Side-chain swaps in an antibody Fv against a DUF2442 protein

The target is a DUF2442 domain-containing protein from Cyanobacteriota. Its site combines a largely hydrophobic stretch of helix and loop with an acidic loop and strand.

Target sequence: MKPERIVSAKAIDDNTLIVKFANLAIKKYNISKLLENPMFAMLSNPGFFRNFKIEPGGYALVWNEDIDISEYELWQNGVSCTDEEIEEYIESIHHSFGGEHDRARII

Starting Fv: VH: EVQLLESGPELVRLGASVKVSCKASGYTSIYDASYWVKQSHGKSLEWIGYIATYIDKISYNQKFKGKATLTVDKSSSTAFMHLNSLTSEDSAVYYCARIIQPEFNHSFQAYWGQGTSVTVSS VL: DIVMTQAAPSVPVTPGESVSISCRSSKSLVGFSGRNSLYWFLQRPGQSPQLLIYRVSTRASGVPDRFSGSGSGTAFTLRISKVEAEDVGVYYCMQSGEIPYTFGGGTKLDVK

Computed backbone of the complex, before any changes:
């Protein structure tokens, strides 16, 4: 099965990502199980965890040359978001493009 | 220079216990995991378990639950493995290994101790 | 448990030749971010294992570029180009995608 490409992503807390895919699906992904693999130990640092890029083409979230999470992993093991989580994520994207926004308007 | 020094060889009797130590020096990262691996003579490597100190988690291979107990003393950078109720099948070389994850852009590092030979005699 | 299989227990090689060592997993490693779940170790005679390759294809620090790793899913290969006498030893693959972490049975590089 072909994985869906990553379009956007955000850390919503110290160990959870919310990810939007090219098919418009939005999933959240908790890294706690991934942290049991020492290759991912640095992600236990919240500042490092929040500081990632989307690989060109949407194939992975990348933190450094050794640490990435594939679109396949995010798709296969991501879970559905609540309506509140989806609205909060959408507002956060709108805030980034729309300039000044009150943080309370993000759901 | 990073070094892992294991305790010396052990000759022990059936049914006894042994505690193997693994002292690390030459690094200060808090992002490490202590691994233990068994190698029976002429055989492959078997993963016993690890302690991921950065999340305070201990994980065991089910095969070694009840046989091995892993602990760490963070203040001395020393990992320990206790093997109980020894049988001839426990005769092996036991390695410790450390996965060291430096902060910021440093490469993934893995280091191994020299091995501790445990010989169980009747 | 994921079984790691190295079908060849020994591979004969003449210095200067290239060789490939195979490793197969009983379960696809793709779902574990496959780039991070497959390792290669070398154990030279009388020595501790040393890390050669992690994330399927990334060489560990200090490892010569004549060592390369490839593969995906359930099939992985370590290639050694222009084998040298110092490359003698047993090569192990290991997966760390799922507990318990498991090693292959090893492949001895028999340098003639």
């Amino acid at each position: 099965m072909k994985p869906e490409r990553i379009v956007s992503a955000k850390a919503i807390d110290d160990n959870t990502l919310i990810v939007k895919f090219a098919n418009l699906a939005i999933k959240k992904y908790n890294i706690s199980k991934l942290l049991e693999n020492p290759m991912f130990a640095m992600l236990s640092n919240p500042g490092f965890f929040r500081n990632f890029k989307i690989e060109p083409g949407g194939y992975a979230l990348v933190w450094n040359e050794d640490i990435d999470i594939s679109e396949y992993e995010l798709w296969q093991n991501g879970v559905s978001c609540t309506d509140e989580e989806i609205e909060e994520y959408i507002e956060s994207i709108h805030h980034s493009f729309g300039g000044e926004h009150d943080r309370a308007r993000i759901i | 220079e990073v070094q892992l020094l294991e305790s010396g060889p052990e000759l022990v009797r059936l049914g006894a216990s042994v505690k193997v130590s693994c002292k690390a020096s030459g690094y200060t990262s808090i992002y490490d995991a202590s691994y233990w691996v068994k190698q029976s003579h002429g055989k492959s490597l078997e993963w016993i378990g690890y302690i991921a100190t950065y999340i305070d988690k201990i994980s065991y291979n089910q095969k070694f639950k009840g046989k091995a107990t892993l602990t760490v003393d963070k203040s001395s950078s020393t990992a320990f493995m206790h093997l109980n109720s020894l049988t001839s099948e426990d005769s092996a070389v036991y390695y410790c290994a450390r996965i060291i994850q430096p902060e910021f852009n440093h490469s993934f590092q893995a280091y191994w101790g020299q091995g501790t030979s445990v010989t169980v005699s009747s | 448990d994921i079984v790691m299989t190295q079908a060849a227990p020994s591979v004969p090689v003449t210095p200067g030749e290239s060789v490939s060592i195979s490793c197969r997993s009983s379960k696809s490693l793709v779902g574990f971010s496959g780039r991070n779940s497959l390792y290669w170790f070398l154990q030279r005679p009388g020595q501790s294992p040393q890390l050669l390759i992690y994330r399927v294809s990334t060489r560990a620090s200090g490892v010569p570029d004549r060592f390369s790793g490839s593969g995906s899913g359930t099939a992985f290969t370590l290639r050694i180009s222009k084998v040298e006498a110092e490359d003698v030893g047993v090569y192990y693959c290991m997966q760390s995608g799922e507990i318990p972490y498991t090693f292959g049975g090893g492949t001895k590089l028999d340098v003639k």

Binder residues are marked HC (heavy chain) or LC (light chain) and numbered sequentially along each chain; unmarked residues belong to the target. All structures and binding effects described here are computed, not measured.

At the start, the heavy chain surrounds Leu35, Glu36, Pro38, Ala41 and Met42, both chains meet Met39, and light-chain arginines pair with Asp66 and Asp68. Each trial alters the working design, the best design so far, and is compared with it.

Trial 1 introduces HC Y54V and LC F32L/R35K, and the result is a large decline in predicted binding. HC Tyr54 normally hydrogen-bonds to the Leu35 backbone and rests against Leu35, Pro38 and Ala41. LC Arg35 forms a salt bridge with Asp68, while LC Phe32 only grazes Glu73. The variant cannot be placed reliably on the target, so its contacts are unknown. Valine lacks the reach and hydroxyl of tyrosine, a plausible cause, but no swap is isolated. None is kept.

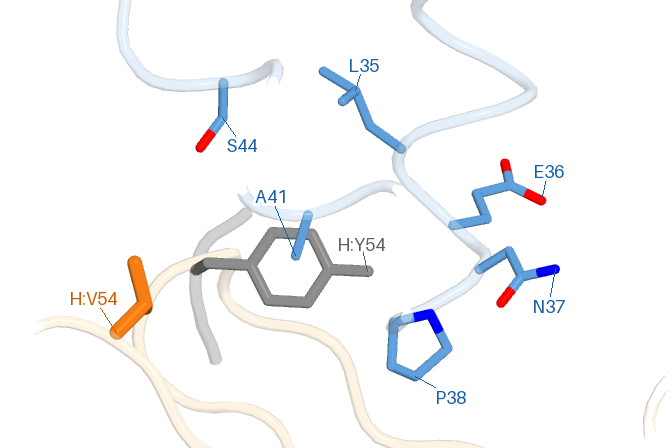
HC Y54V beside target Leu35, Pro38 and Ala41, with the old side chain in gray, the new one in orange and target residues in blue. Only one of the repeated predictions is pictured each time, with dashes for its possible hydrogen bonds; some don't hold up in repeat predictions, and the text doesn't count them.

In trial 2, the HC H106D variant is predicted to be about as good a binder as the working design. Histidine and aspartate alike make only marginal contact with Asp66 from this CDR-H3 position, which may be why the added negative charge carries no evident cost. The swap is set aside.

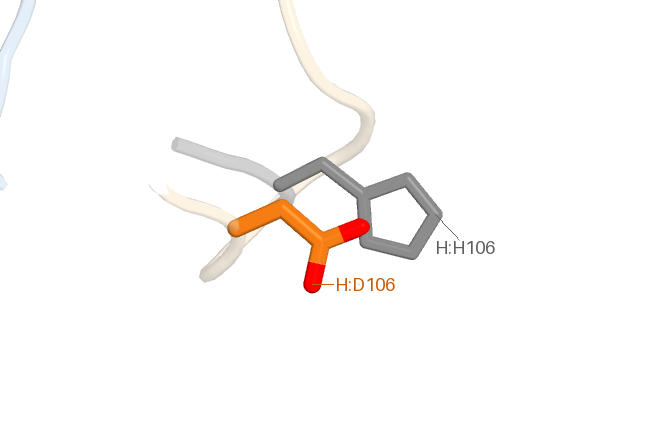
HC H106D, with no target residue near enough to be drawn.

If the binder takes on HC I99L, as in trial 3, its engagement with the target is expected to be preserved. Neither isomer holds a steady target contact from CDR-H3 in this comparison, so moving the branch point appears to matter little. The starting Fv remains the working design.

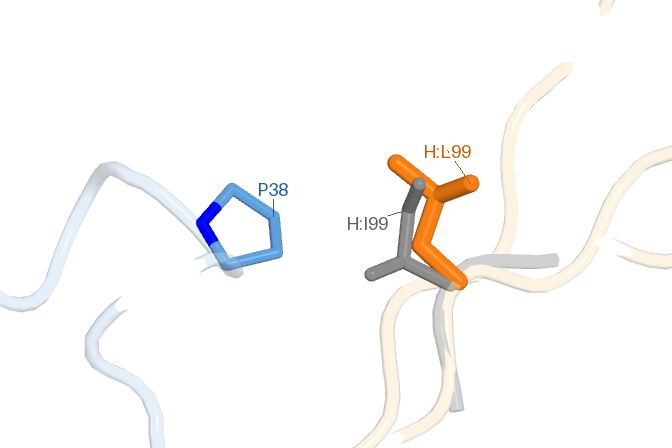
HC I99L near target Pro38.

Trial 4 introduces LC S37L, and predicted binding improves. The CDR-L1 serine has no lasting contact with the target, whereas leucine reaches Phe40. Elsewhere, LC Ser96 gains backbone and side-chain hydrogen bonds to Asn37, and LC Arg55 loses its bond to the Glu65 backbone and its salt bridge with Asp66. Nonpolar cover for the phenyl ring, together with the new bonds, seems to outweigh those losses. The swap is carried forward.

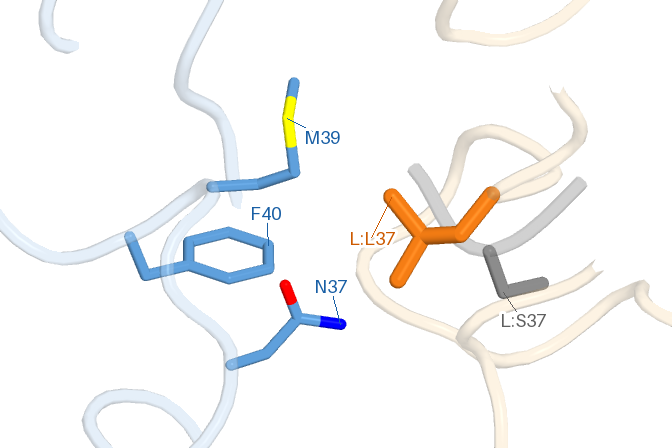
LC S37L with target Asn37, Met39 and Phe40.

In trial 5, the LC G34T variant is modelled as a far better binder than the working design. Glycine only brushes Asp68 and Ser70. Threonine lies against both and hydrogen-bonds to Asp68 through its backbone and its hydroxyl. Nearby, LC Phe32 gains contact with Leu34 and Glu73 and a backbone-to-backbone hydrogen bond with Ser70, although HC Ile99 loses contact with Pro38. Replacing flexible glycine with a β-branched residue may settle CDR-L1 along the target strand. The swap joins the working design.

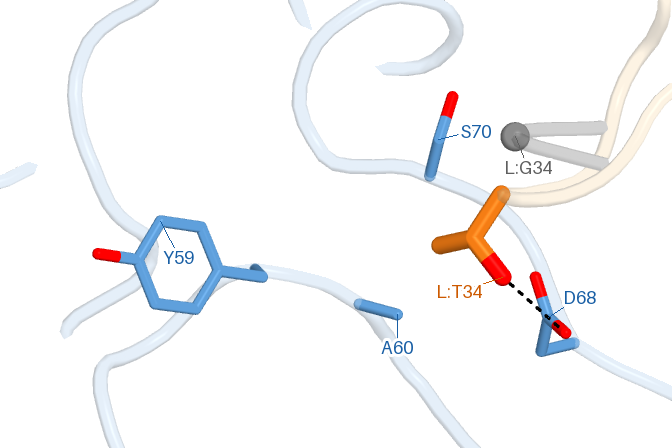
LC G34T with target Tyr59, Ala60, Asp68 and Ser70.

If the binder takes on HC Q101Y in trial 6, its predicted engagement stays much the same. Tyrosine leans on Met42 just as glutamine does. HC Ile99 regains Pro38 while HC Phe108 stops resting on Asp66, apparently an even exchange. Glutamine is retained.

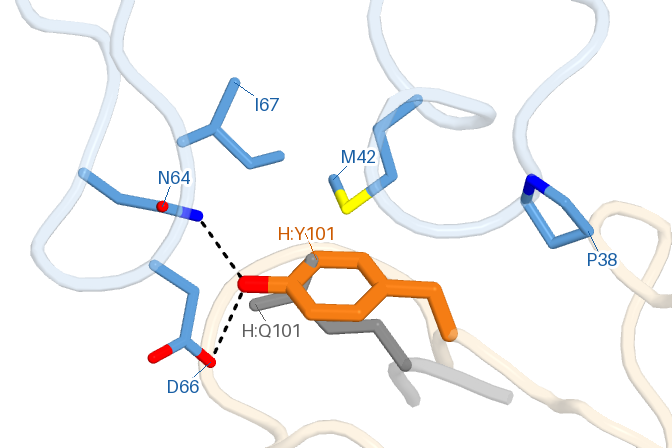
HC Q101Y with target Pro38, Met42, Asn64 and Asp66.

Trial 7 introduces HC Q101Y/P102D and LC F32L, giving no appreciable shift in computed binding. HC Tyr101 keeps Met42 and adds a hydrogen bond to Asn64, while HC position 102 has no stable contact with either side chain. LC Leu32 preserves the phenylalanine's contacts with Leu34, Phe40 and Glu73, and the loop's backbone bonds more extensively to Ser70. Against this, LC Leu37 leaves Phe40 and LC Ser96 loses its side-chain bond to Asn37. The gains and losses may cancel, and the swaps are dropped.

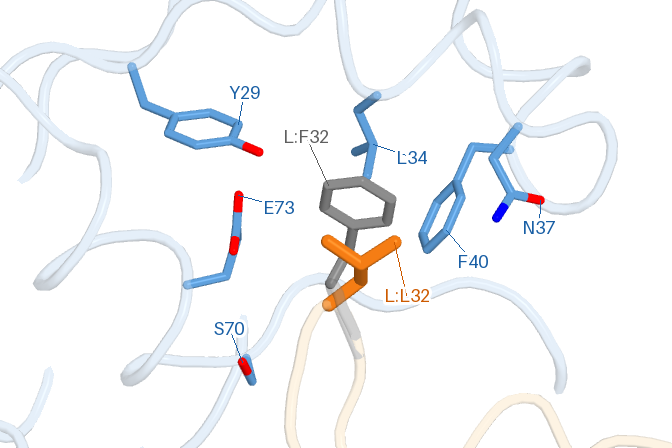
LC F32L with target Leu34, Phe40, Ser70 and Glu73.

In trial 8, the LC F32H variant is predicted to bind about as well as the working design. Histidine occupies the same place against Leu34, Phe40 and Glu73, keeps the backbone pairing with Ser70 and adds a hydrogen bond to Glu73. That bond may only repay the cost of taking a more polar ring out of water. Phenylalanine stays.

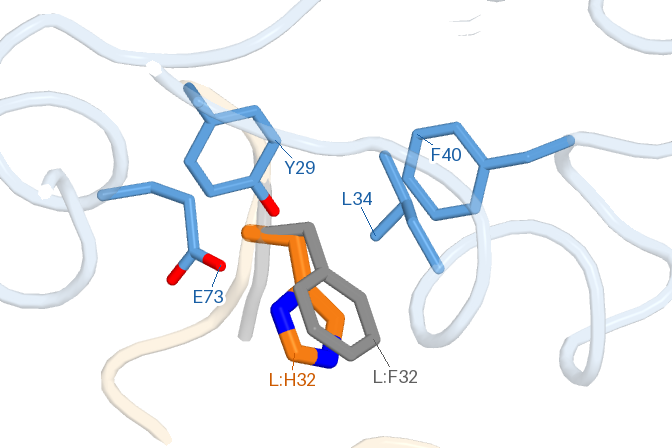
LC F32H with target Tyr29, Leu34, Phe40 and Glu73.

If the binder takes on HC N105T in trial 9, its engagement is expected to hold steady. The asparagine's glancing contact with Asn64 disappears, and threonine finds no regular partner, suggesting a peripheral position. A hydrogen bond appears between LC Ser33 and Asp68 without evident benefit. The swap is not adopted.

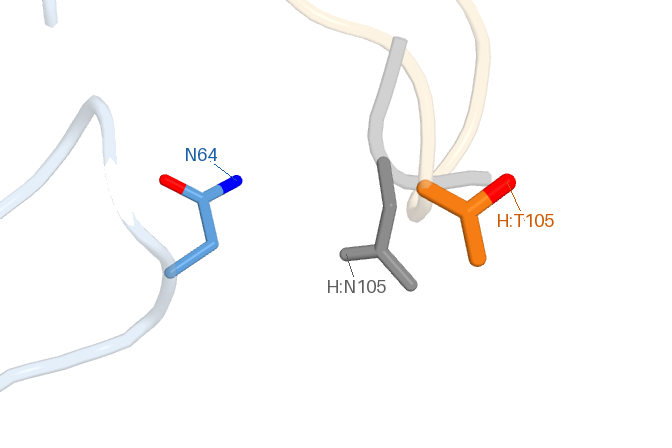
HC N105T near target Asn64.

Trial 10 introduces HC Y31I, with essentially no change in predicted binding. Isoleucine still covers Ala41 and Met42 from CDR-H1 but gives up the tyrosine's contact and hydrogen bond with Asn45. HC Phe104 moves against Asn45, HC Phe108 trades its packing with Asp66 for a backbone hydrogen bond, and LC Ser33 bonds to Asp68. These adjustments may compensate for the missing phenol. The working design keeps tyrosine.

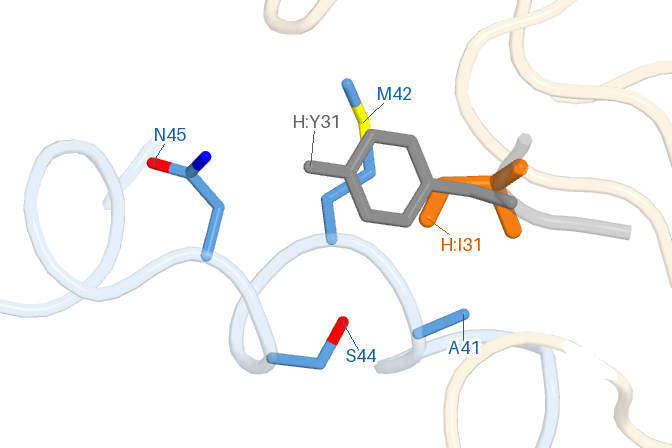
HC Y31I with target Ala41, Met42, Ser44 and Asn45.

In trial 11, the variant carrying HC A52L/H106G and LC G97V is computed to be a better binder than the working design. HC Ala52 has no persistent contact, but leucine extends from CDR-H2 to Glu36 and Pro38. HC position 106 still only skims Asp66, and LC position 97 remains without a steady partner. HC Ile99 returns to Pro38, LC Ser33 bonds to Asp68, HC Phe108 exchanges packing for a backbone bond to Asp66, and LC Leu37 loses Phe40. Fuller enclosure of the nonpolar proline ring is a reasonable explanation, though the swaps are not tested separately. All three are carried forward.

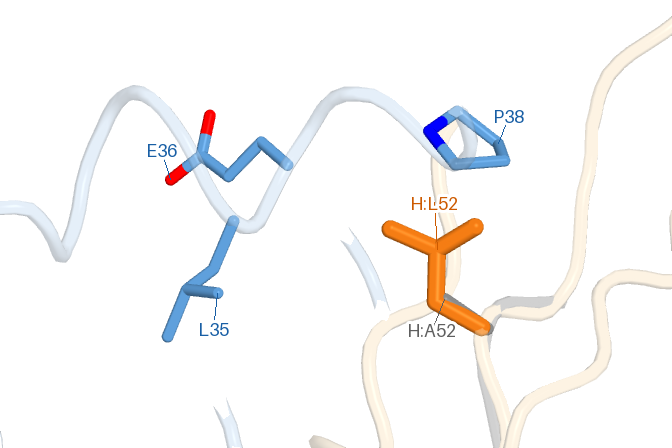
HC A52L with target Leu35, Glu36 and Pro38.

If this updated binder takes on HC Q101Y in trial 12, its modelled engagement is about the same. Glutamine here touches Met42 and hydrogen-bonds to the Met39 backbone. Tyrosine forfeits that bond, spreads across Met42, Asp66 and Ile67, and bonds to Asn64 and Asp66. The contacts do not explain why this broader footprint brings no gain. The swap is left out.

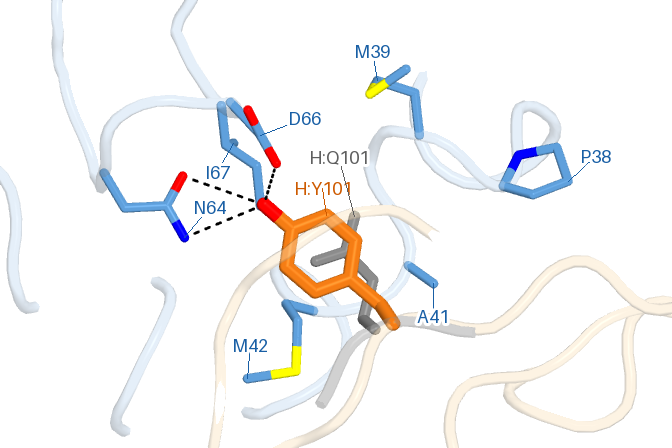
HC Q101Y with target Met39, Met42, Asn64, Asp66 and Ile67.

Trial 13 introduces HC Y31R/Y54L and LC F32Y, and predicted binding falls sharply. HC Arg31 retains Met42 but loses Ala41 and Asn45. HC Leu54 retains Ala41 but neither touches Leu35 nor bonds to its backbone. LC Tyr32 keeps the phenylalanine's contacts and adds Glu73. Elsewhere, HC Ile99 leaves Pro38 and LC Ser96 loses its side-chain bond to Asn37. Losing the heavy-chain tyrosines is the likelier cause, and replacement of HC Tyr54 is shared with trial 1, although neither trial isolates it. The swaps are discarded.

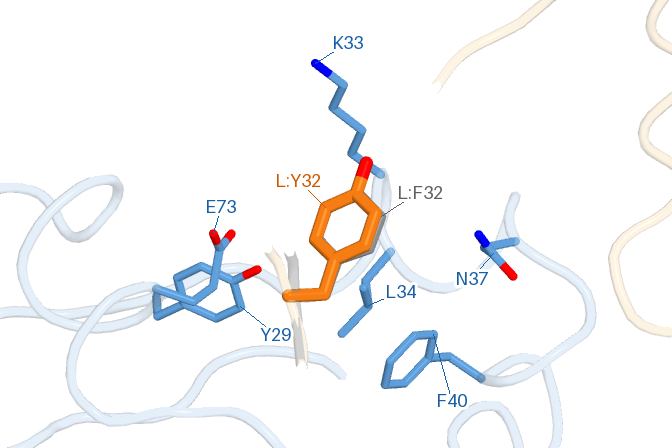
LC F32Y with target Tyr29, Leu34, Phe40 and Glu73.

In trial 14, the variant with HC I100Y and LC F32L/N36P is predicted to be roughly the equal of the working design. HC position 100 and LC position 36 make no sustained target contact before or after. LC Leu32 exchanges Leu34 for Glu73 while holding Phe40 and the Ser70 backbone. LC Gly31 gains a backbone bond to Ser70 and LC Leu37 meets Met39, but HC Ile99 leaves Pro38, LC Val30 leaves Tyr72, and the LC Ser96 side chain releases Asn37. The changes appear to balance, and none is kept.

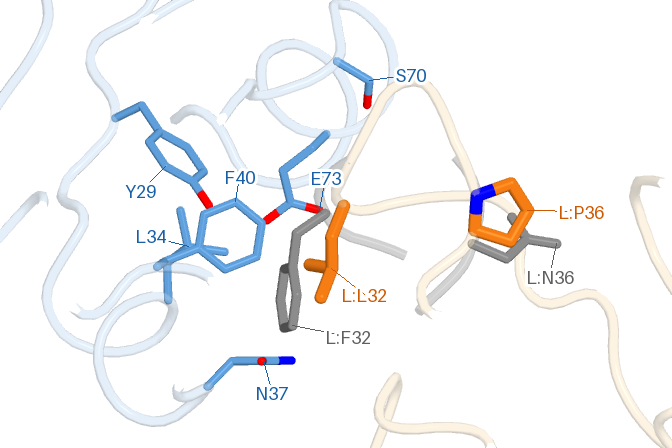
LC F32L/N36P with target Leu34, Phe40, Ser70 and Glu73.

If the binder takes on HC Q109K in trial 15, its engagement is expected to be unaffected. Neither side chain settles against the target, so the added positive charge is probably poorly placed to use the site's acidic residues. The working design is unchanged.

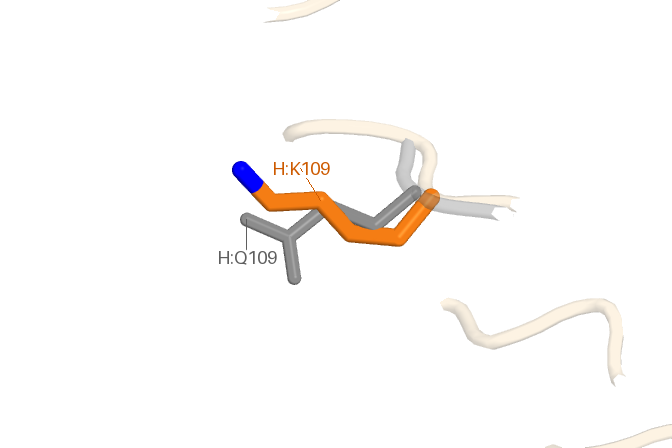
HC Q109K, with no target residue close enough to appear.

Trial 16 introduces HC Y50N and LC Y54W/R55N, producing a steep decline in computed binding. HC Tyr50 bonds to the Glu36 backbone and lies against Pro38, and the shorter asparagine does neither. At LC position 54, in the framework, tryptophan still covers Met39 and Asp66 but loses the tyrosine's hydrogen bond to Asp66. LC Asn55 scarcely reaches Met39 or Asp66 and lacks the arginine's bond to the Asp66 backbone and salt bridge with Asp68. HC Tyr31 also loses Asn45, and HC Leu52 loses Pro38. Both parts of the site seem to suffer, though each swap's share is unknown. The swaps are rejected.

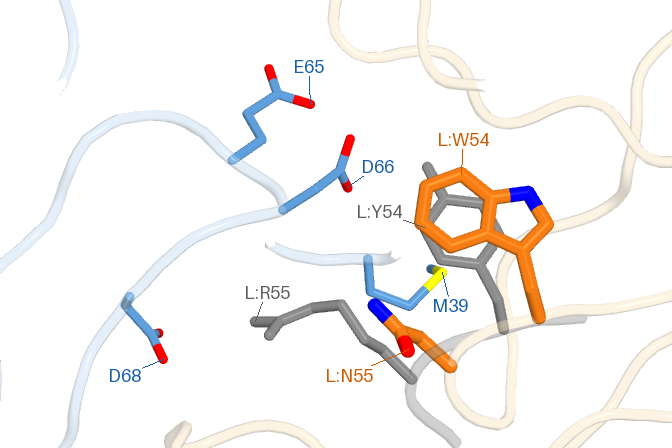
LC Y54W/R55N with target Met39, Glu65, Asp66 and Asp68.

The best design overall is that of trial 11, which carries HC A52L/H106G and LC G34T/S37L/G97V. It is predicted to bind far better than the starting Fv, and its interface is modelled with confidence.

Final Fv: VH: EVQLLESGPELVRLGASVKVSCKASGYTSIYDASYWVKQSHGKSLEWIGYILTYIDKISYNQKFKGKATLTVDKSSSTAFMHLNSLTSEDSAVYYCARIIQPEFNGSFQAYWGQGTSVTVSS VL: DIVMTQAAPSVPVTPGESVSISCRSSKSLVGFSTRNLLYWFLQRPGQSPQLLIYRVSTRASGVPDRFSGSGSGTAFTLRISKVEAEDVGVYYCMQSVEIPYTFGGGTKLDVK

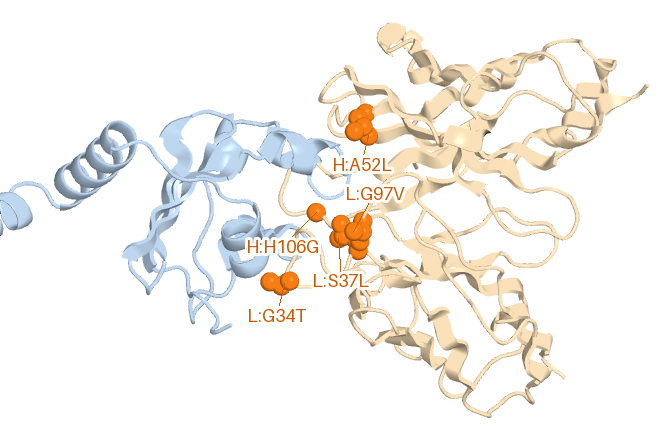
The whole final complex, with the target in pale blue, the binder in pale orange and side chains that differ from the start as orange spheres.

Over the target's stretch from Leu35 to Met42, the predictions favor aromatic and aliphatic cover edged with hydrogen bonds. HC Ala33, HC Tyr35, HC Tyr50, HC Leu52 and HC Ile99 enclose Pro38, while HC Tyr50 and HC Tyr54 reach the target backbone and HC Lys57 pairs with Glu36. Either tyrosine or isoleucine at HC position 31 serves for Ala41 and Met42, and HC Phe108 lies against Met39.

Along Asp66, Asp68 and Ser70, they favor well-placed donors and positive charge, supplied by LC Tyr54, LC Arg55 and LC Thr34, the last giving the largest predicted gain of any single swap. Leucine is preferred to serine at LC position 37, although its Phe40 contact does not persist. LC position 32 needs no unique side chain, accepting phenylalanine, histidine or, alongside other swaps, leucine while its backbone pairs with Ser70.

The predictions disfavor combinations that shorten HC Tyr54, or that replace HC Tyr50, LC Tyr54 and LC Arg55 together. They offer little for enlarging HC Gln101 or adding charge at CDR-H3 positions that hardly meet the target. What the favored designs share is a small residue at the edge of the interface enlarged enough to reach the target, with the existing anchors left in place.